User: What surface does this nanobody cover on its target, a tetratricopeptide repeat protein from Bacteroidota?

Target: MTVEEFLNTLQLEHPPDHFPPLLRALWYEKKGDWNTAHRLVQTIHTPRACRIHAYLHRRNGDNENAAYWYQKARQPYPSVDPEKEWEILLAKLL

Starting nanobody: QVQLQESGGGLVQAGGSLRLSCAASGSFSKNDDMGWYRQAPGKEREFVAGIDYDGDTDYADSVKGRFTISRDNAKNTVYLQMNSLKPEDTAVYYCAVVRPGWDWRPVSPGSPNVYWGQGTQVTVSS

Structure prediction before any mutation:
């Protein structure tokens, strides 16, 4: 799936059924449904899931929780804007 | 179509070491995660260690500090260095490729998001 194909799915009411959980989390966050994105990611313990979990708290302005989850992911707190971070995270899942 | 070939299993005395290797070929994506799982007789397959393409890792608690997963992206190969082996580490060890965005634990054997190797036996004698 290309980035353009993914972005086209944002016109749908729900993410495609075949999307893996972390891709669904980025989809819901982009649609403005932070709570659904957070529920999807909080049960997954991979390093990538921890990084996306951190991103969600960063977007919500909860910088202390974001820092905790970046540390769990063994990543520094990003210097790039959150919009660019979302693009980087998406590219790793496509 | 991902093909996985494990090697390095065998018989070892308790306290010993083994290094497992798994070479991946076919439709293997650079964004795919790789991992090691194990299955002892009469038990379900369990997660041992995982590593993503960026080299970030996670381990089952039972192997932390004794096992190290590593990955050579140029060779599409994942390794498991197993130190301080115990009899309870006796199992068939399976290499796996996991599509990005899925959890490493737990993984159902028939799941379409995971590709399995054929396994290699590790036996730790007391």
């Amino acid at each position: 799936m290309t980035v353009e194909e993914f972005l086209n799915t944002l016109q749908l009411e729900h993410p495609p059924d075949h999307f893996p959980p972390l891709l669904r989390a980025l989809w819901y966050e982009k649609k403005g449904d932070w709570n659904t994105a957070h529920r999807l990611v909080q049960t997954i313990h991979t390093p990538r899931a921890c990084r996306i979990h951190a991103y969600l708290h960063r977007r919500n302005g909860d910088n202390e929780n974001a820092a905790y989850w970046y540390q769990k992911a063994r990543q520094p707190y990003p210097s790039v804007d959150p919009e660019k971070e979302w693009e980087i995270l998406l590219a790793k899942l496509l | 179509q991902v093909q996985l070939q494990e090697s390095g299993g065998g018989l070892v005395q308790a306290g010993g070491s083994l290094r497992l290797s798994c070479a991946a070929s076919g439709s293997f994506s650079k964004n795919d995660d790789m991992g090691w799982y194990r299955q002892a007789p009469g038990k379900e397959r369990e997660f041992v260690a995982g590593i993503d393409y960026d080299g970030d890792t996670d381990y089952a608690d039972s192997v932390k500090g004794r096992f190290t997963i590593s990955r050579d992206n140029a060779k599409n190969t994942v390794y498991l260095q197993m130190n301080s082996l115990k009899p309870e580490d006796t199992a068939v060890y399976y290499c796996a490729v996991v599509r990005p965005g899925w959890d490493w634990r737990p993984v159902s054997p028939g799941s379409p998001n995971v590709y399995w190797g054929q396994g290699t036996q590790v036996t730790v004698s007391s």

Expert: It covers a patch of helices and loops: target Pro20 to Leu22, Ile44 to Arg48, Arg74, Gln75 and the C-terminal residues around Lys92. Numbering is sequential along each chain, not an antibody scheme. All structures and binding outcomes here are computed, with no measurements behind them.

User: Binder Asp32, in CDR1, makes no steady target contact. What is the predicted binding consequence of p.Asp32Tyr?

Expert: Improvement. Tyr32 makes no steady contact either. Binder Arg105 now packs on target His45, while binder Asn31 loses its hydrogen bond to the target's Leu94 backbone, so the effect may be indirect. This becomes the best design so far, the base and comparison for what follows.

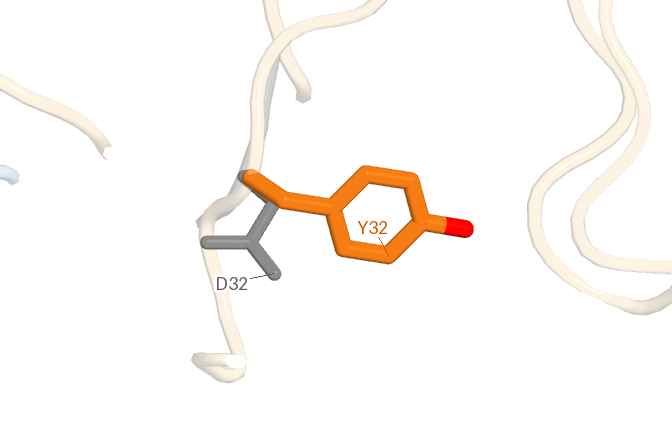
Binder p.Asp32Tyr, with the old side chain gray and the new orange; target residues, blue in close-ups, are too distant to appear. Each close-up shows one of several predicted models, with close polar atoms joined by dashes; the description keeps to bonds found in a majority of the models.

User: Binder Ser29, also in CDR1, has no steady contact. How does p.Ser29Phe change predicted affinity?

Expert: It probably lowers it, so Ser29 stays. Phe29 finds no partner. Binder Thr57 gains a hydrogen bond to target Arg74 and binder Asp103 packs on target His45, which does not explain the decline.

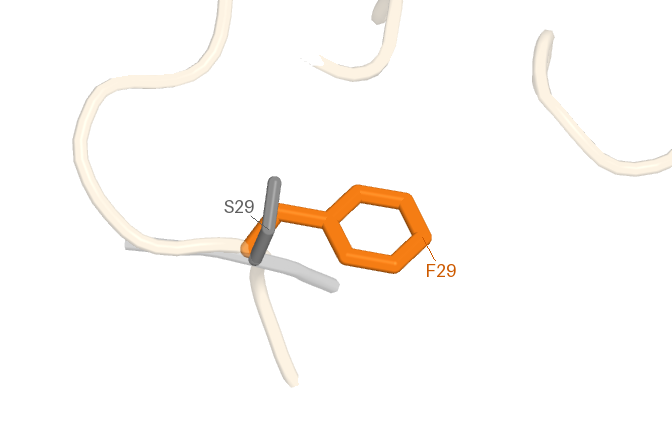
Binder p.Ser29Phe, with no target residue close enough to draw.

User: Binder Asp56, in CDR2, packs on target Pro47. Is p.Asp56Glu predicted to be favourable or unfavourable?

Expert: Strongly unfavourable, and it is dropped. Glu56 keeps the charge and still touches Pro47, so the extra length may be the problem.

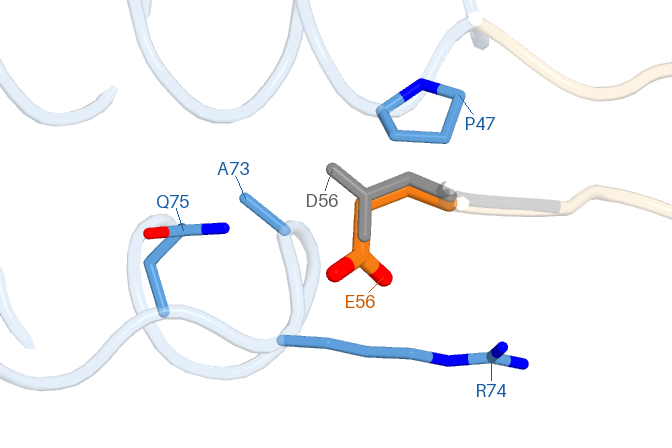
Binder p.Asp56Glu beside target Pro47, Ala73, Arg74 and Gln75.

User: What verdict would you give p.Asp56Leu, at that same contact with target Pro47?

Expert: Unfavourable; predicted binding falls sharply, so Asp56 stays. Leucine also packs on Pro47, leaving the loss unexplained by contacts. Together, these variants suggest the site wants a side chain both short and polar.

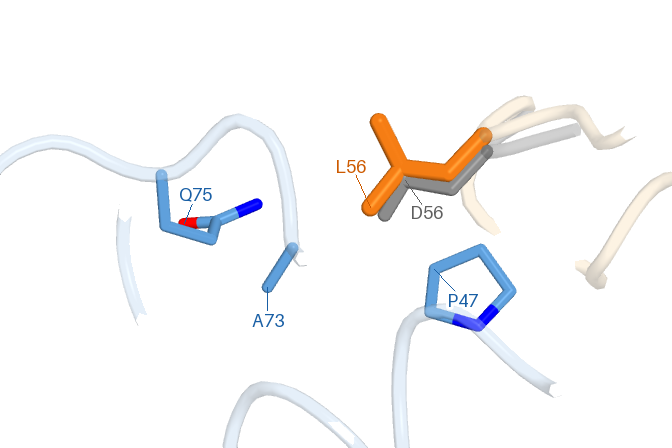
Binder p.Asp56Leu beside target Pro47, Ala73 and Gln75.

User: Binder Asp52 forms a salt bridge with target Arg48. In CDR3, Gly101 bonds backbone to backbone with target Leu22, and Asp103 packs on target Ile44 and hydrogen-bonds to His45. What is the predicted consequence of p.Asp52Tyr, p.Gly101Ser and p.Asp103Ile together?

Expert: A steep decline, and the variant is discarded. No reliable bound arrangement emerges. Tyrosine cannot replace the charge pairing, but any of these substitutions could be responsible.

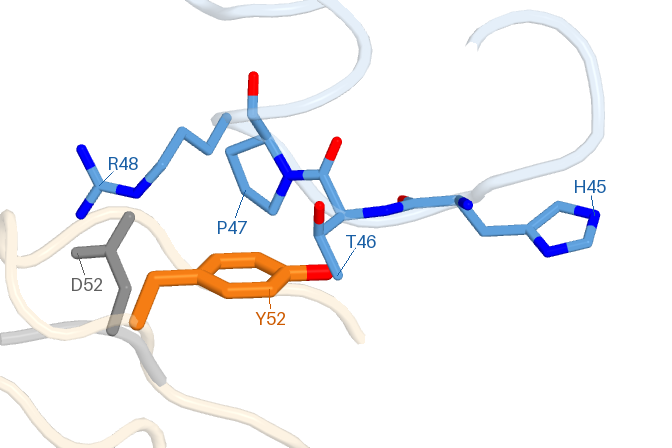
Binder p.Asp52Tyr, overlaid on the earlier pose, near target His45, Thr46, Pro47 and Arg48.

User: Binder Asn31 grazes target Ala91, Lys92 and Leu94, while Asp52 and Gly101 hold target Arg48 and Leu22. How do p.Asn31Ser, p.Asp52Glu and p.Gly101Ile change predicted affinity?

Expert: They probably lower it greatly, and none is kept. The binder's placement becomes uncertain. A branched side chain at 101 might obstruct the close backbone approach, though its effect is not isolated.

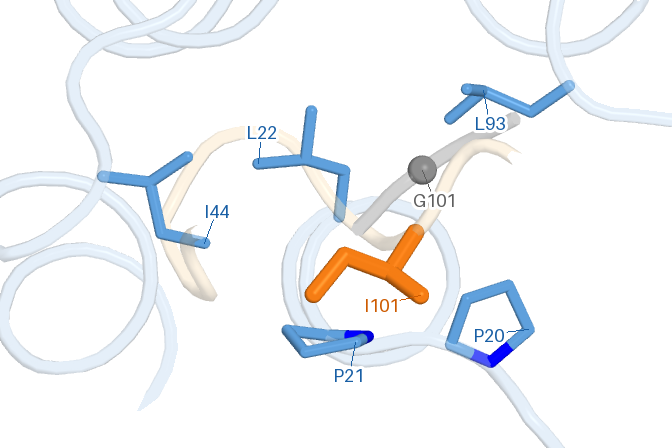
Binder p.Gly101Ile, overlaid on the earlier pose, near target Pro20, Pro21, Leu22, Ile44 and Leu93.

User: Binder Thr57, in CDR2, only brushes target Pro47. Is p.Thr57Ala predicted to be favourable or unfavourable?

Expert: Neither; it looks neutral, and Thr57 stays for now. Ala57 hydrogen-bonds to target Arg74 through its backbone, suggesting the threonine side chain is dispensable.

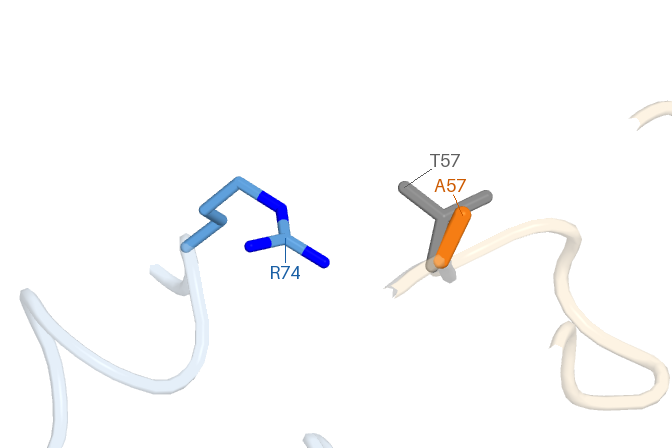
Binder p.Thr57Ala beside target Arg74.

User: Binder Asp54 forms salt bridges with target Arg48 and Lys92. Binder Asp58 grazes target His45 and Pro47, Pro100 grazes target Pro20, Lys92 and Leu93, and Asp103 contacts target Ile44 and His45. What is your verdict on p.Asp54Ser, p.Asp58Glu, p.Pro100Arg and p.Asp103Ser combined?

Expert: Unfavourable; predicted binding drops heavily, and the set is rejected. No dependable pose remains. Removing acids and adding arginine near a positive patch plausibly causes repulsion.

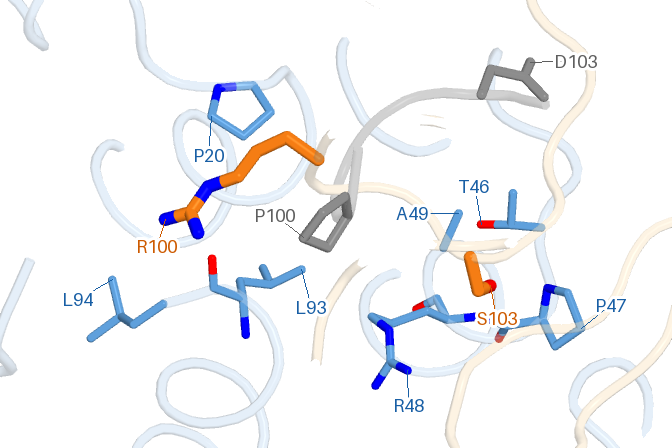
Binder p.Pro100Arg and p.Asp103Ser, overlaid on the earlier pose, near target Pro20, Thr46, Arg48 and Leu93.

User: Binder Tyr53 and Arg99 lack steady contacts, and Thr57 brushes target Pro47. What is predicted for p.Tyr53Asp, p.Thr57Ala and p.Arg99Lys together?

Expert: Improvement. Asp53 forms salt bridges with target Arg48 and Lys92, Ala57 makes its backbone bond to target Arg74, and Lys99 has no steady partner. Binder Asn31 regains target Leu94, while binder Arg105 leaves target His45. Better charge matching is a plausible reason, though Asp53 is not tested alone. All three carry forward in the best design so far.

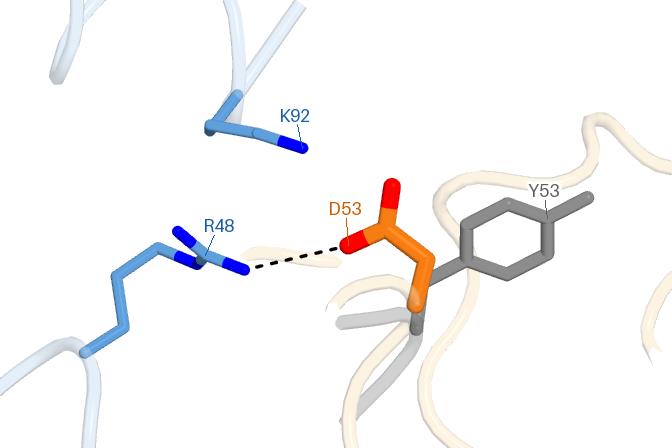
Binder p.Tyr53Asp beside target Arg48 and Lys92.

User: Binder Asn31 bonds to the target's Leu94 backbone, Asp52 packs and pairs with target Arg48, and Asp54 pairs with target Arg48 and Lys92. How do p.Asn31Gly, p.Asp52Asn and p.Asp54Gly change predicted affinity?

Expert: They probably lower it sharply, and are dropped. The binder adopts a different pose, with Asn52 hydrogen-bonded to target Gln42 and neither glycine in steady contact. The lost acids may have helped fix its orientation.

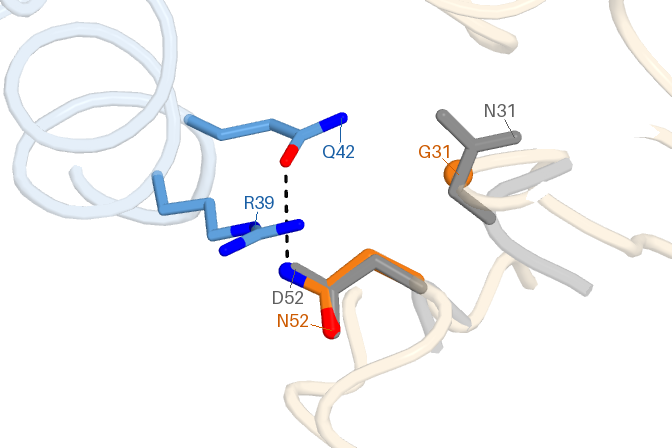
Binder p.Asp52Asn and p.Asn31Gly, with the old binder overlaid on the new pose, near target Arg39 and Gln42.

User: Binder Trp104, in CDR3, packs on target Thr46 and Pro47. Is p.Trp104Ile predicted to be favourable or unfavourable?

Expert: Strongly unfavourable, so Trp104 stays. This substitution alone leaves no credible pose. Isoleucine is hydrophobic too, but presumably cannot replace a broad aromatic face against proline.

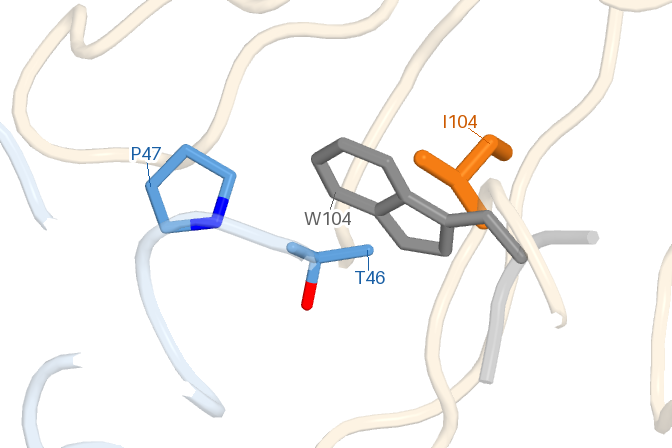
Binder p.Trp104Ile beside target Thr46 and Pro47.

User: Binder Asp53 pairs with target Arg48 and Lys92, while the Ala57 and Gly101 backbones bond to target Arg74 and Leu22. What verdict do p.Asp53Ser, p.Ala57Met and p.Gly101Ile get together?

Expert: Unfavourable; predicted binding falls a long way, and none is retained. The complex cannot be placed with confidence. Lost charge and crowding near Leu22 are both plausible causes.

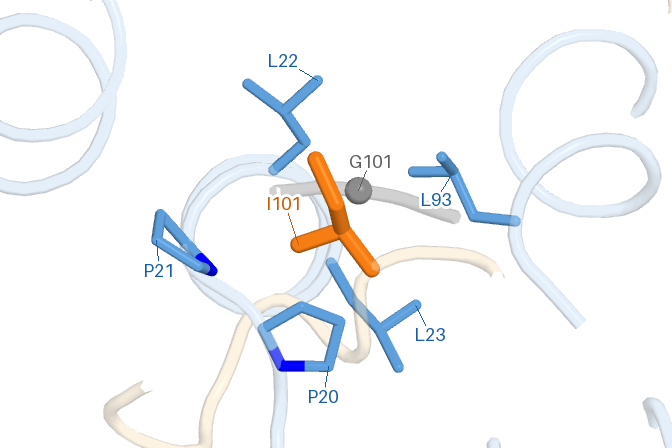
Binder p.Gly101Ile, overlaid on the earlier pose, near target Pro20 to Leu23 and Leu93.

User: Binder Val98, in CDR3, has no steady contact. What is the predicted consequence of p.Val98Ile?

Expert: None. Ile98 likewise makes no steady contact, so the extra carbon seems to matter little. The best design so far is unchanged.

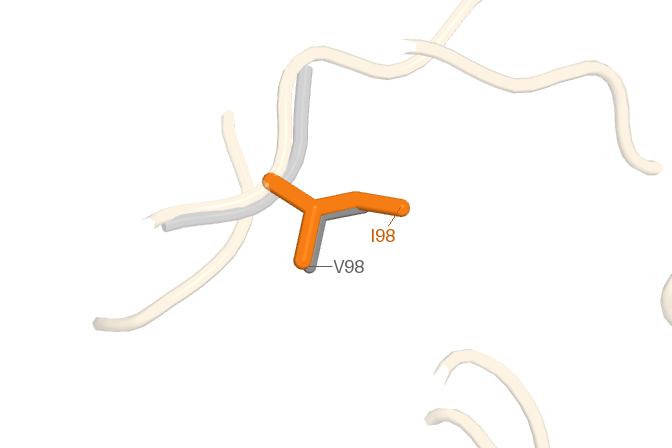
Binder p.Val98Ile, with no target residue close enough to draw.

User: Binder Asn31 and Gly101 bond to target Leu94 and Leu22, Asp58 skims target His45, Pro47 and Arg74, and Asp103 packs on target Ile44. How do p.Asn31Asp, p.Asp58Val, p.Gly101Phe and p.Asp103Leu change predicted affinity?

Expert: They probably lower it greatly, and are discarded. No trustworthy pose appears. Again Gly101 is replaced in a failing variant, but the accompanying substitutions prevent assigning blame.

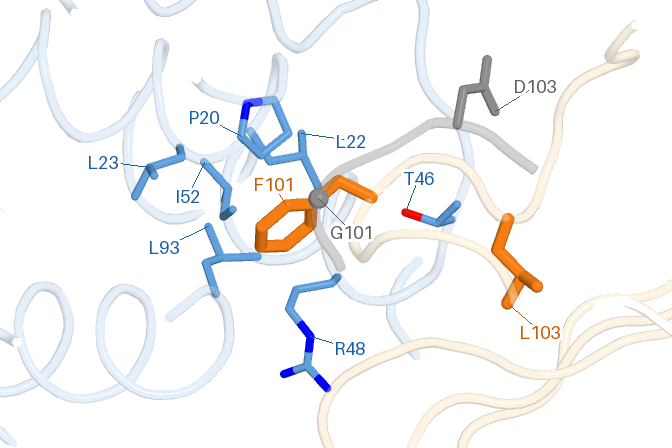
Binder p.Gly101Phe and p.Asp103Leu, overlaid on the earlier pose, near target Pro20, Leu22, Thr46, Arg48 and Leu93.

User: Binder Ser29, Val98 and Asn113 lack steady contacts, and Pro100 grazes target Pro20, Lys92 and Leu93. Are p.Ser29Phe, p.Val98Ile, p.Pro100Ala and p.Asn113Tyr together predicted to be favourable or unfavourable?

Expert: Favourable, and all four join the best design so far. Ala100 keeps the same light contacts, the others make no steady ones, and binder Lys99 now packs on target Pro20. CDR3 may settle differently, but no single substitution earns the credit. Alone, on earlier designs, Phe29 looks harmful and Ile98 neutral.

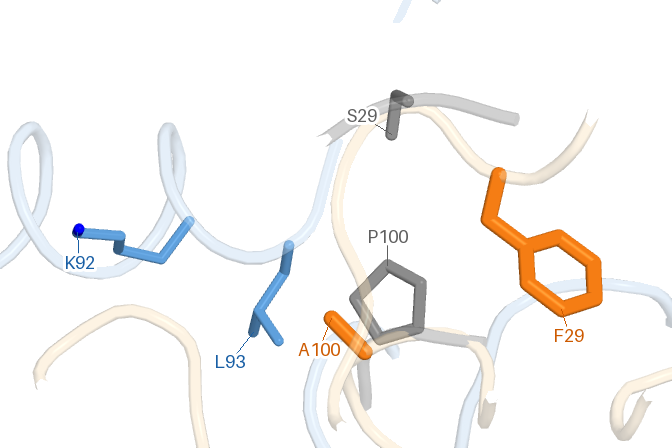
Binder p.Pro100Ala and p.Ser29Phe, with target Lys92 and Leu93.

User: Binder Asn31 now bonds to the backbones of target Ala91 and Leu94 and packs on Lys92. Asp52 pairs with target Arg48, and Asp103 packs on target Ile44. What is your verdict on p.Asn31Ser, p.Asp52Trp and p.Asp103Ala combined?

Expert: Unfavourable; predicted binding drops steeply, and they are rejected. No convincing pose survives, perhaps because the variant sacrifices a salt bridge and shortens other contacting side chains.

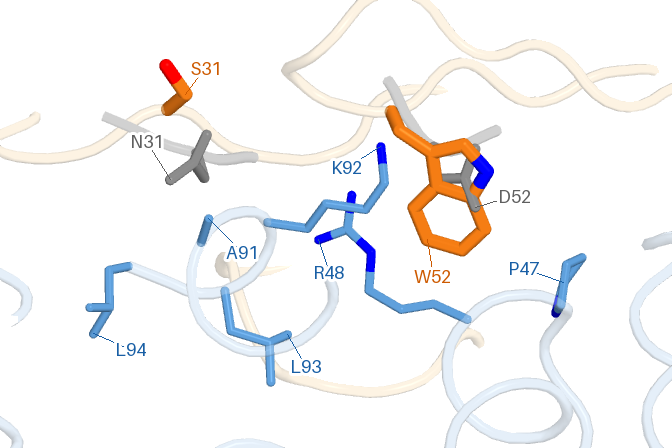
Binder p.Asn31Ser and p.Asp52Trp near target Pro47, Arg48 and Ala91 to Leu94.

User: Which design is best overall?

Expert: The one carrying p.Ser29Phe, p.Asp32Tyr, p.Tyr53Asp, p.Thr57Ala, p.Val98Ile, p.Arg99Lys, p.Pro100Ala and p.Asn113Tyr. It is predicted to bind far better than the start, with a confidently modelled interface.

Final nanobody: QVQLQESGGGLVQAGGSLRLSCAASGSFFKNYDMGWYRQAPGKEREFVAGIDDDGDADYADSVKGRFTISRDNAKNTVYLQMNSLKPEDTAVYYCAVIKAGWDWRPVSPGSPYVYWGQGTQVTVSS

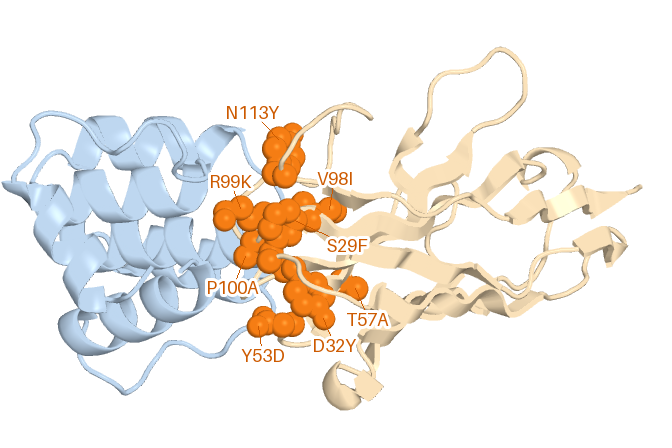
The final complex, with the target pale blue, the binder pale orange and side chains that differ from the start as orange spheres.

User: What does this target want from a binder?

Expert: The predictions favor acids at binder positions 52 to 54, facing target Arg48 and Lys92. They favor a short aspartate at 56, against target Pro47 and Gln75, and tryptophan at 104, over target Thr46 and Pro47.

They also favor retaining binder Asn31 at the target's C terminus, Gly101 against target Leu22 and Asp103 on target Ile44, though these are only changed in combinations. Binder Trp102 packs on target Pro20 and Pro21 but is never varied.

Avoid stripping charge from the acidic cluster, lengthening Asp56 or making it hydrophobic, shrinking Trp104, and adding bulk at 101. The predicted gains come from variants that keep this core and alter positions with little or no previous target contact.